The target is a DUF7053 domain-containing protein from Hypocreomycetidae.

Here is its sequence: MSMFNTTAELQHKTPIPAGIPPSRGIELLRNHEFFIQCDPHMIKYELTATSSPEPTIPEERQQVATAPPKCYHVTDKVHALPAGLWDSDIKSTYEFIDIEKGVFVRIRSPMSTTMETIWQIQEAEDGSYELVEDIVIKCSRLLVGVVKNTCEAGWQGIHEKMVAKLQEA

And here is our starting antibody Fv, numbered sequentially along each chain: VH: EVQLQQSGAELVKPGASVKLSCTASGFTSTDYEEHWVKQRPEQGLEWIGRIYLEDGGIKYDPKFQGKATITADTSSNTAYLQLSSLTSEDTAVYYCARYADDIYWGQGTTLTVSS VL: DIVLTQSQKFMSTSVGDRVSVTCKASQNVNSFVAWYQQKPGQSPKALIYSTSIRSSGVPDRFTGSGSGTDFTLTISNVQSEDLAEYFCQQLYGTPLTFGGGTKLEIK

Computed backbone of the complex, before any changes:
């Protein structure tokens, strides 16, 4: 990997309505295909062979895999990037690793961009539950502002889709 | 250390073709773009196009379509700019640039088109 | 094509001064502007990208600012080695056009 990549960290939280057991949230987060479909820019996806070497969770994230990894090729259409870099369909590899309270996902994208996110159902101090995503972005300093802005523009819509799914009977 | 080394100066006749090269060192991946830029004293800097080294995807400024052909050989970490049907308007310095964690420029190649 | 206009072709300043080089885009380019320094007989060198992020090794007396259509490269405490031509480039839409350049002279 390039020694020139920079790192950015983001966190987003969304309250889960009362009456929804946290186990339903965890099951939803482990539904990899639903997760992929939450991306409004997604054109298509397909399950692929597990990456080689087998994906692992970075030790510093302090999470333990509960199932073997699953990998997908995902195609997105993205319009808000430096032209000529991401002016066409973007092909990424999604690496999913289920964890005790949700899922770890690593997205590998062009220009040596990776996004490593822990999605969890956590208990808040007041006893309610929250959907929490903890994101680590590694990418070129040319792209970090765009990638962060894209995450900040889109996260609420994604969380709303997940909460709406949890509220279905 | 990152470096882009371009091929030497070229003196060519009108109507001929030329192929300029740009070899990268100090990069560990081909997951980056290689750009080409033309510079003439009174015309400033003109973006010609780019190639994404990983998949060979190319984009050109329409003004250079048919004039310029950008290619790459990832095994040698080298990008190429071929210019065809040369005229005096093609006399310029041509730069390669690589968009990685930063923007790196080659030293330039002077092309002179003269009868 | 997106046109970048650097309205001043030439600027004169003195060592120690503060100078600003402007760049105006014909349409909104978000924050996707880079600045380059080109000294006589040399290739361009990147100074600033994404409007305000300095390239590696660039002194902090070089700063970038702006958004949308109006962008500025500011050189504080100008040094004699800053004698160069300065170009902006937009990275928002192909073709990735450059400004016409601003030549900075040191008195």

Every structure and binding outcome that follows is computed rather than measured.

## Variant 1: heavy 99 and 101

With heavy Y99->W and D101->E, both in CDR-H3, predicted affinity rises. The larger tryptophan ring keeps tyrosine's contact with target L142. Glutamate gives up aspartate's salt bridge to target R141 and its contact with F4, and bonds through its backbone to target S140 and R141. Better coverage of the leucine may help, but we can't separate the two mutations. Both enter the parent sequence, our best design so far.

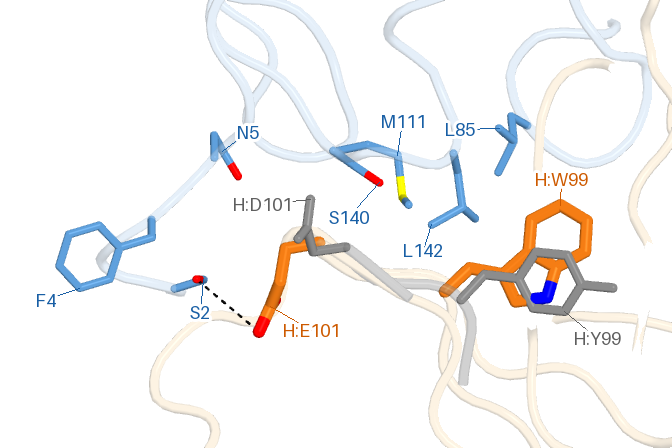
Heavy Y99->W and D101->E near target F4, S140 and L142, with old side chains gray, new ones orange and target residues blue. These views use one predicted model apiece and draw its polar contacts as dashes; only those that persist from model to model count as bonds in the text.

## Variant 2: heavy 31 and 99

Following heavy D31->I and W99->T, the modelled complex shows severely impaired binding. In the parent, heavy D31 in CDR-H1 hydrogen-bonds to the backbone of target M111 and S112, while heavy W99 rests on target L142. The variant can't be placed reliably, so we reason from chemistry: isoleucine's side chain cannot form those bonds, and threonine offers much less nonpolar surface.

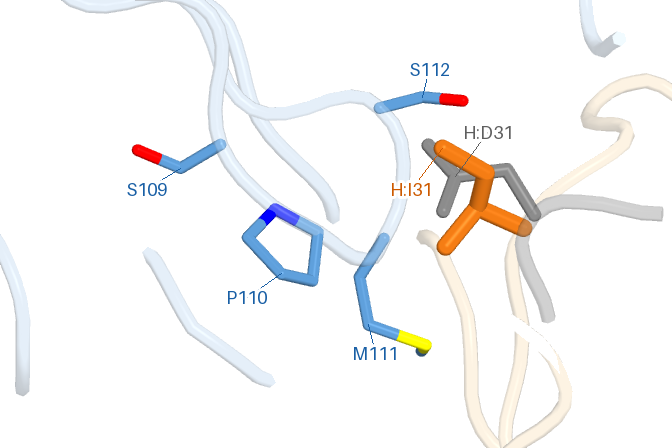
Heavy D31->I, overlaid on the parent's pose, beside target S109 through S112.

## Variant 3: light 50

The light S50->Y variant is predicted to engage the target less strongly than the parent sequence does. This CDR-L2 serine hydrogen-bonds to the backbone of target L142. Tyrosine holds its hydroxyl much farther out and may forfeit that bond, though the variant's structure is too uncertain to tell.

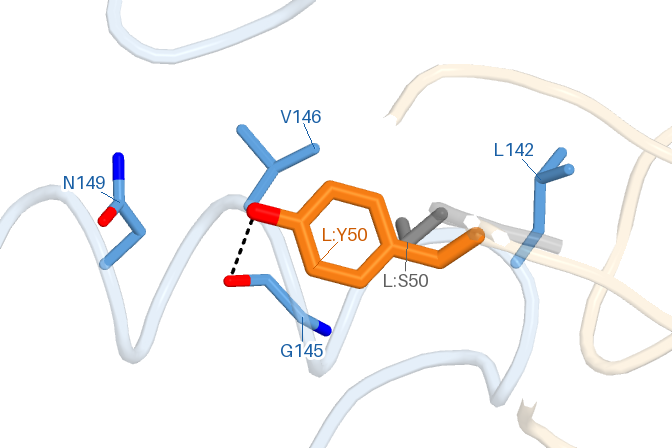
Light S50->Y near target L142, G145, V146 and N149.

## Variant 4: light 54

Given light R54->W, we expect the variant to surpass the parent in binding. An aromatic ring replaces a positive charge in CDR-L2, yet both side chains only graze target R141. The contacts don't explain the gain, but the mutation is carried forward.

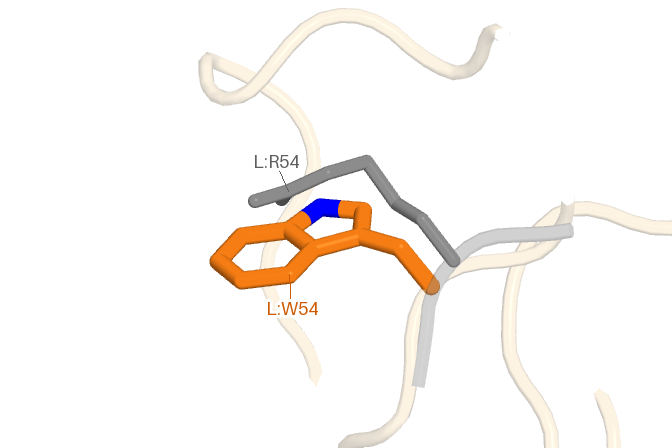
Light R54->W, with no target residue near enough to draw.

## Variant 5: heavy 100 and light 32

By the model's reckoning, heavy A100->Y with light F32->V makes a far stronger binder. The CDR-H3 tyrosine keeps alanine's backbone bond to target S140 and reaches target S2 and S112, adding packing and hydrogen bonds at both. In CDR-L1, valine touches target V146 as phenylalanine did. Tyrosine's reach is a plausible explanation, though neither mutation is tested alone. Both join the parent sequence.

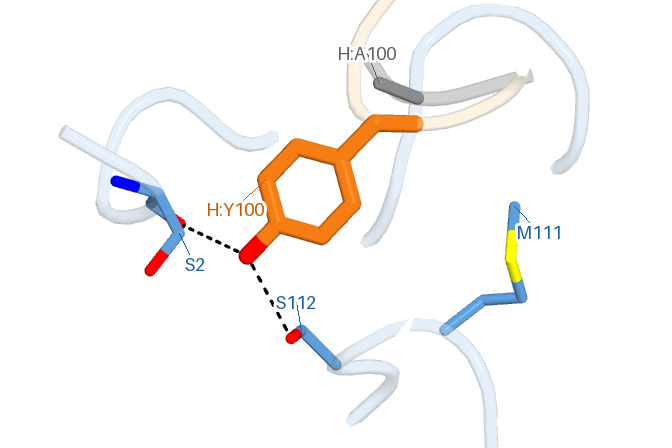
Heavy A100->Y with target S2, M111 and S112.

## Variant 6: heavy 33 and light 50

With heavy E33->Q and light S50->Y, computed affinity goes up, and both are kept. In CDR-H1, glutamate simply lay against target L85. Glutamine, a neutral hydrogen-bond donor, bonds to that residue's backbone and touches target M111. Light Y50 settles against G145 and V146 on the target's helix.

You'll recall that this tyrosine hurt earlier. In this parent, though, light S50 only brushes the target, so perhaps there is no longer a bond to sacrifice. Alternatively, the glutamine may outweigh a cost.

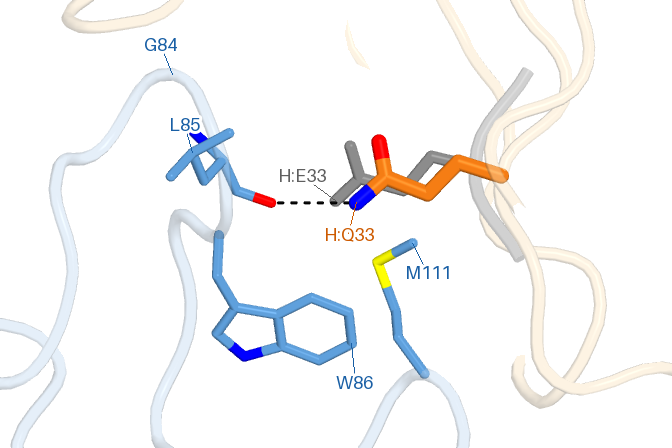
Heavy E33->Q among target G84, L85, W86 and M111.

## Variant 7: heavy 102 and light 92

After heavy D102->E and light Y92->E, predicted binding is essentially unchanged. The longer CDR-H3 side chain turns a marginal contact into a salt bridge with target R141. In CDR-L3, glutamate keeps the backbone bonds to target A83 and G84 but loses tyrosine's packing against P82. Light S56 also loses its bond to target R141. Gains and losses may cancel, and the parent stays.

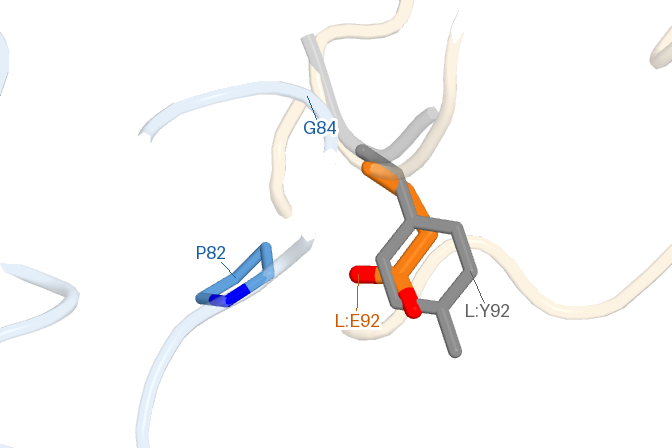
Light Y92->E beside target P82 and G84.

## Variant 8: heavy 31

The heavy D31->E variant engages the target far less strongly in the prediction. Glutamate still bonds to the backbone of target M111 and S112, but loses aspartate's bond to the S112 side chain and its packing against P110. Notice that the charge is the same. One extra methylene seems to be too much for this site.

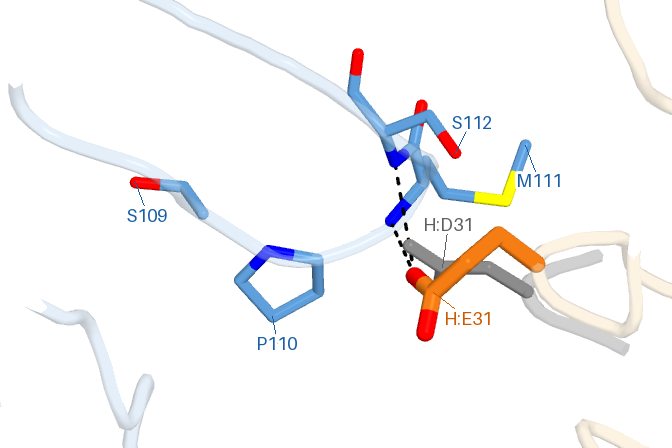
Heavy D31->E next to target S109, P110, M111 and S112.

## Variant 9: heavy 52 and light 96

Given heavy Y52->M and light L96->T, binding is expected to fall well short of the parent's. In CDR-H2, methionine touches target W86 as tyrosine did, but without an aromatic face. In CDR-L3, the shorter threonine loses leucine's contact with target G84, and light V32 and L91 lose interactions with target L85. The hold on this target loop probably loosens, through either mutation or both.

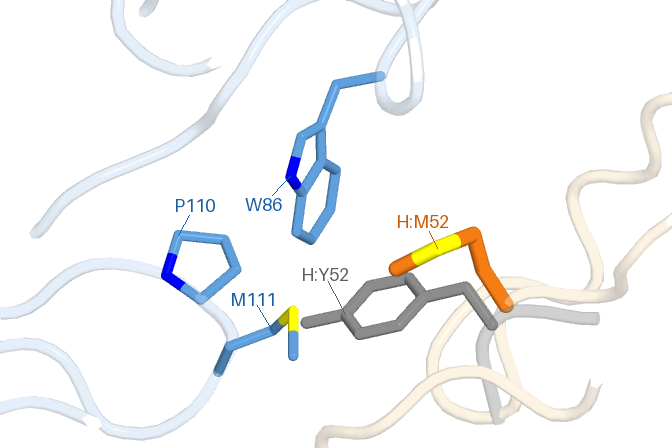
Heavy Y52->M near target W86, P110 and M111.

## Variant 10: heavy 99 and 101

The model rates heavy W99->H with E101->N a much weaker binder. By now, heavy W99 contacts three hydrophobic target residues, L85, M111 and L142, and heavy E101 lies against target F4. No dependable structure emerges for the variant, but the smaller replacements would presumably cover these surfaces less well.

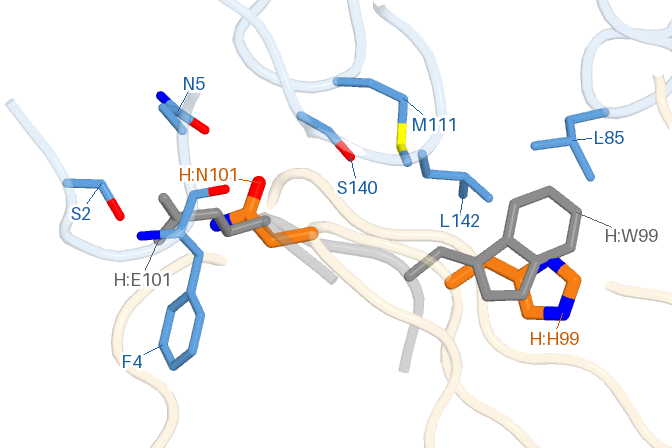
Heavy W99->H and E101->N amid target F4, L85, M111 and L142.

## Variant 11: heavy 31 and light 92

With heavy D31->V and light Y92->F, predicted affinity drops sharply. The new contacts are uncertain. Phenylalanine could in principle keep tyrosine's backbone bonds and its contact with target P82, whereas valine cannot replace aspartate's hydrogen bonds to target M111 and S112. That makes valine the likelier cause, without proving it.

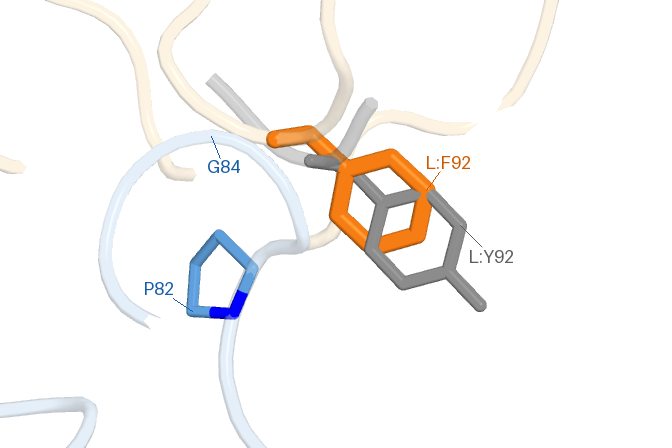
Light Y92->F alongside target P82 and G84.

## Variant 12: light 49

Following light Y49->E, the computed complex shows greatly weakened binding. This framework tyrosine lies across target R141 and L142. Glutamate still touches the arginine, but trades packing against the leucine for a bond to its backbone, and no salt bridge appears. Light L91 also loses its bond to target L85. Despite new contacts nearby, this spot seems to prefer a ring to a charge.

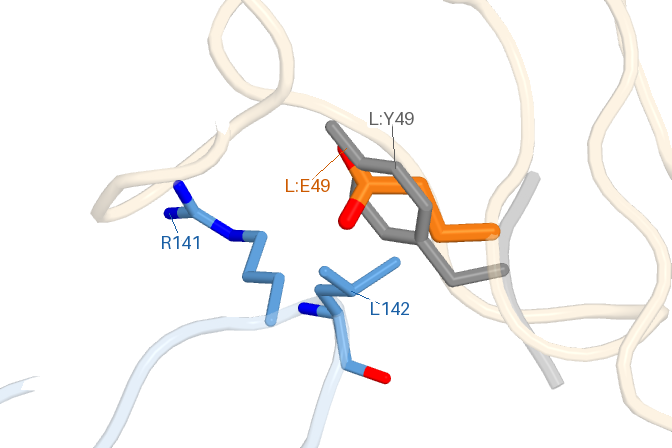
Light Y49->E with target R141 and L142.

## Variant 13: heavy 50 and 103

The variant with heavy R50->Y and I103->P is modelled to engage the target much less strongly. In CDR-H2, arginine's salt bridge to target D87 gives way to a glancing contact. In CDR-H3, proline loses isoleucine's contact with target L142. It may also distort the loop, since heavy E101 loses its backbone bond to target S140.

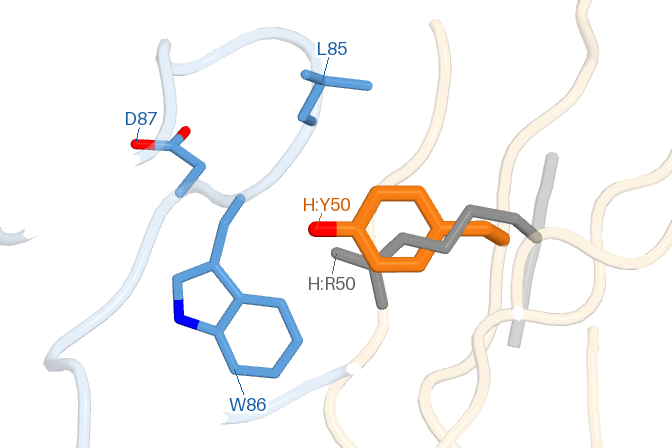
Heavy R50->Y near target L85, W86 and D87.

## Variant 14: heavy 103

Given heavy I103->R alone, we expect binding to fall far below the parent's. Isoleucine gives target L142 a hydrophobic partner. We have no trustworthy placement for the variant, but a long, charged side chain is probably a poor match for that leucine.

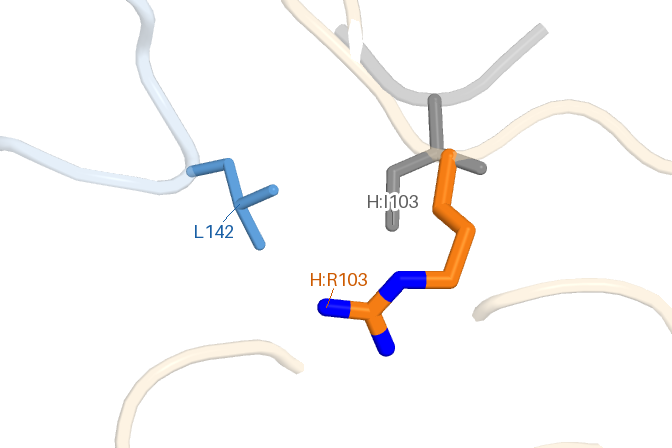
Heavy I103->R beside target L142.

## Variant 15: heavy 50 and 100

By the model's estimate, heavy R50->H with Y100->F is a weaker binder. Phenylalanine preserves tyrosine's current contacts with target F4 and S140, and adds packing against S112. Histidine, shorter than arginine and mostly neutral, hardly reaches target D87. The missing salt bridge is the natural suspect, though light S56 also lets go of target R141.

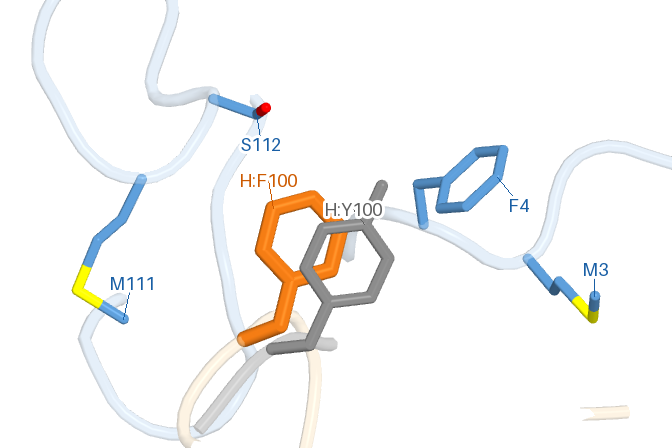
Heavy Y100->F among target M3, F4, M111 and S112.

## Variant 16: heavy 31 and light 91

With heavy D31->E and light L91->R, computed affinity falls steeply. The bound arrangement is unresolved, but we've seen this glutamate do poorly alone. In the parent, light L91 in CDR-L3 meets target L85 through packing and a backbone bond. Putting a charge there may add a penalty, which we can't isolate.

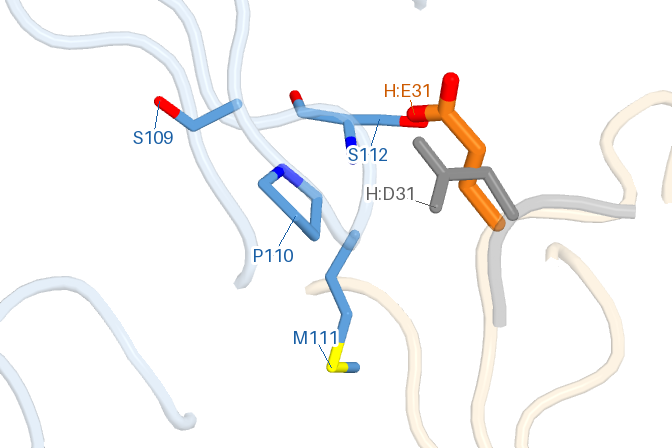
Heavy D31->E, superimposed on the parent's pose, with target S109 through S112.

## Variant 17: heavy 101 and light 96

Following heavy E101->I and light L96->Y, the complex shows reduced predicted binding. Isoleucine keeps glutamate's contacts and adds target M3, while tyrosine keeps leucine's contact with target G84 and bonds to its backbone. However, light V32 and L91 lose interactions with target L85, and light Y92 leaves target P82. Perhaps the bulkier ring shifts that target loop.

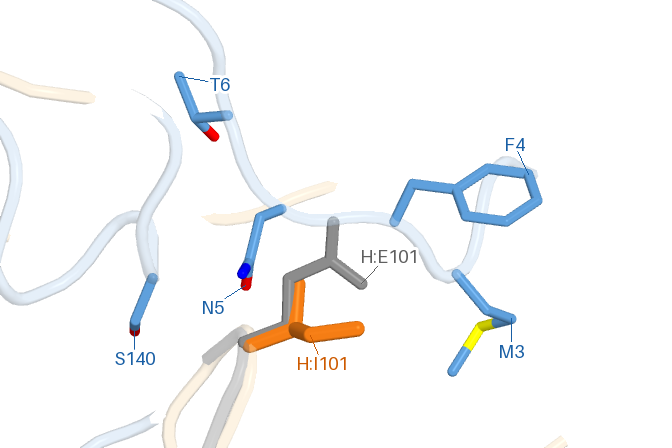
Heavy E101->I near target M3, F4 and S140.

## What this target wants

Our best design is variant 6, predicted to bind far better than the start. It carries heavy E33->Q, Y99->W, A100->Y and D101->E, with light F32->V, S50->Y and R54->W.

Here is its sequence: VH: EVQLQQSGAELVKPGASVKLSCTASGFTSTDYQEHWVKQRPEQGLEWIGRIYLEDGGIKYDPKFQGKATITADTSSNTAYLQLSSLTSEDTAVYYCARWYEDIYWGQGTTLTVSS VL: DIVLTQSQKFMSTSVGDRVSVTCKASQNVNSVVAWYQQKPGQSPKALIYYTSIWSSGVPDRFTGSGSGTDFTLTISNVQSEDLAEYFCQQLYGTPLTFGGGTKLEIK

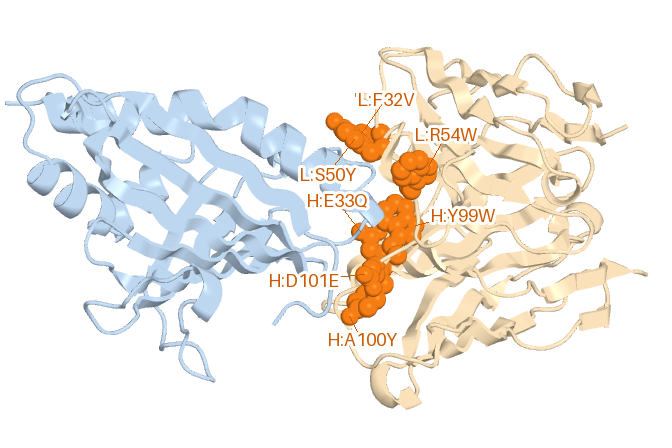
The whole final complex, with the target pale blue, the binder pale orange and the mutated side chains as orange spheres.

The predictions favor a hydrophobic center: heavy W99 spanning target L85, M111 and L142, with aliphatic heavy I103 and aromatic light Y49 also covering target L142. The best design adds rings at heavy 100, against target F4, and at light 50, against the helix, although the latter succeeds only alongside other mutations.

Around that center, they favor precisely placed polar groups: a short aspartate at heavy 31 for target M111 and S112, an amide at heavy 33 for the target L85 backbone, and a long, positive arginine at heavy 50 for target D87. Backbone bonds tie heavy 100 and 101 to target S140 and R141, and light 91 and 92 to target A83 through L85, with leucines at light 91 and 96 lying against that loop.

They disfavor lengthening heavy 31 and putting arginine at heavy 103 or glutamate at light 49. Paired mutations also argue, less firmly, against a nonpolar heavy 31, a smaller heavy 99, or replacing heavy R50 or light L96. On this target, a new contact seems worth little if the ones around it come undone.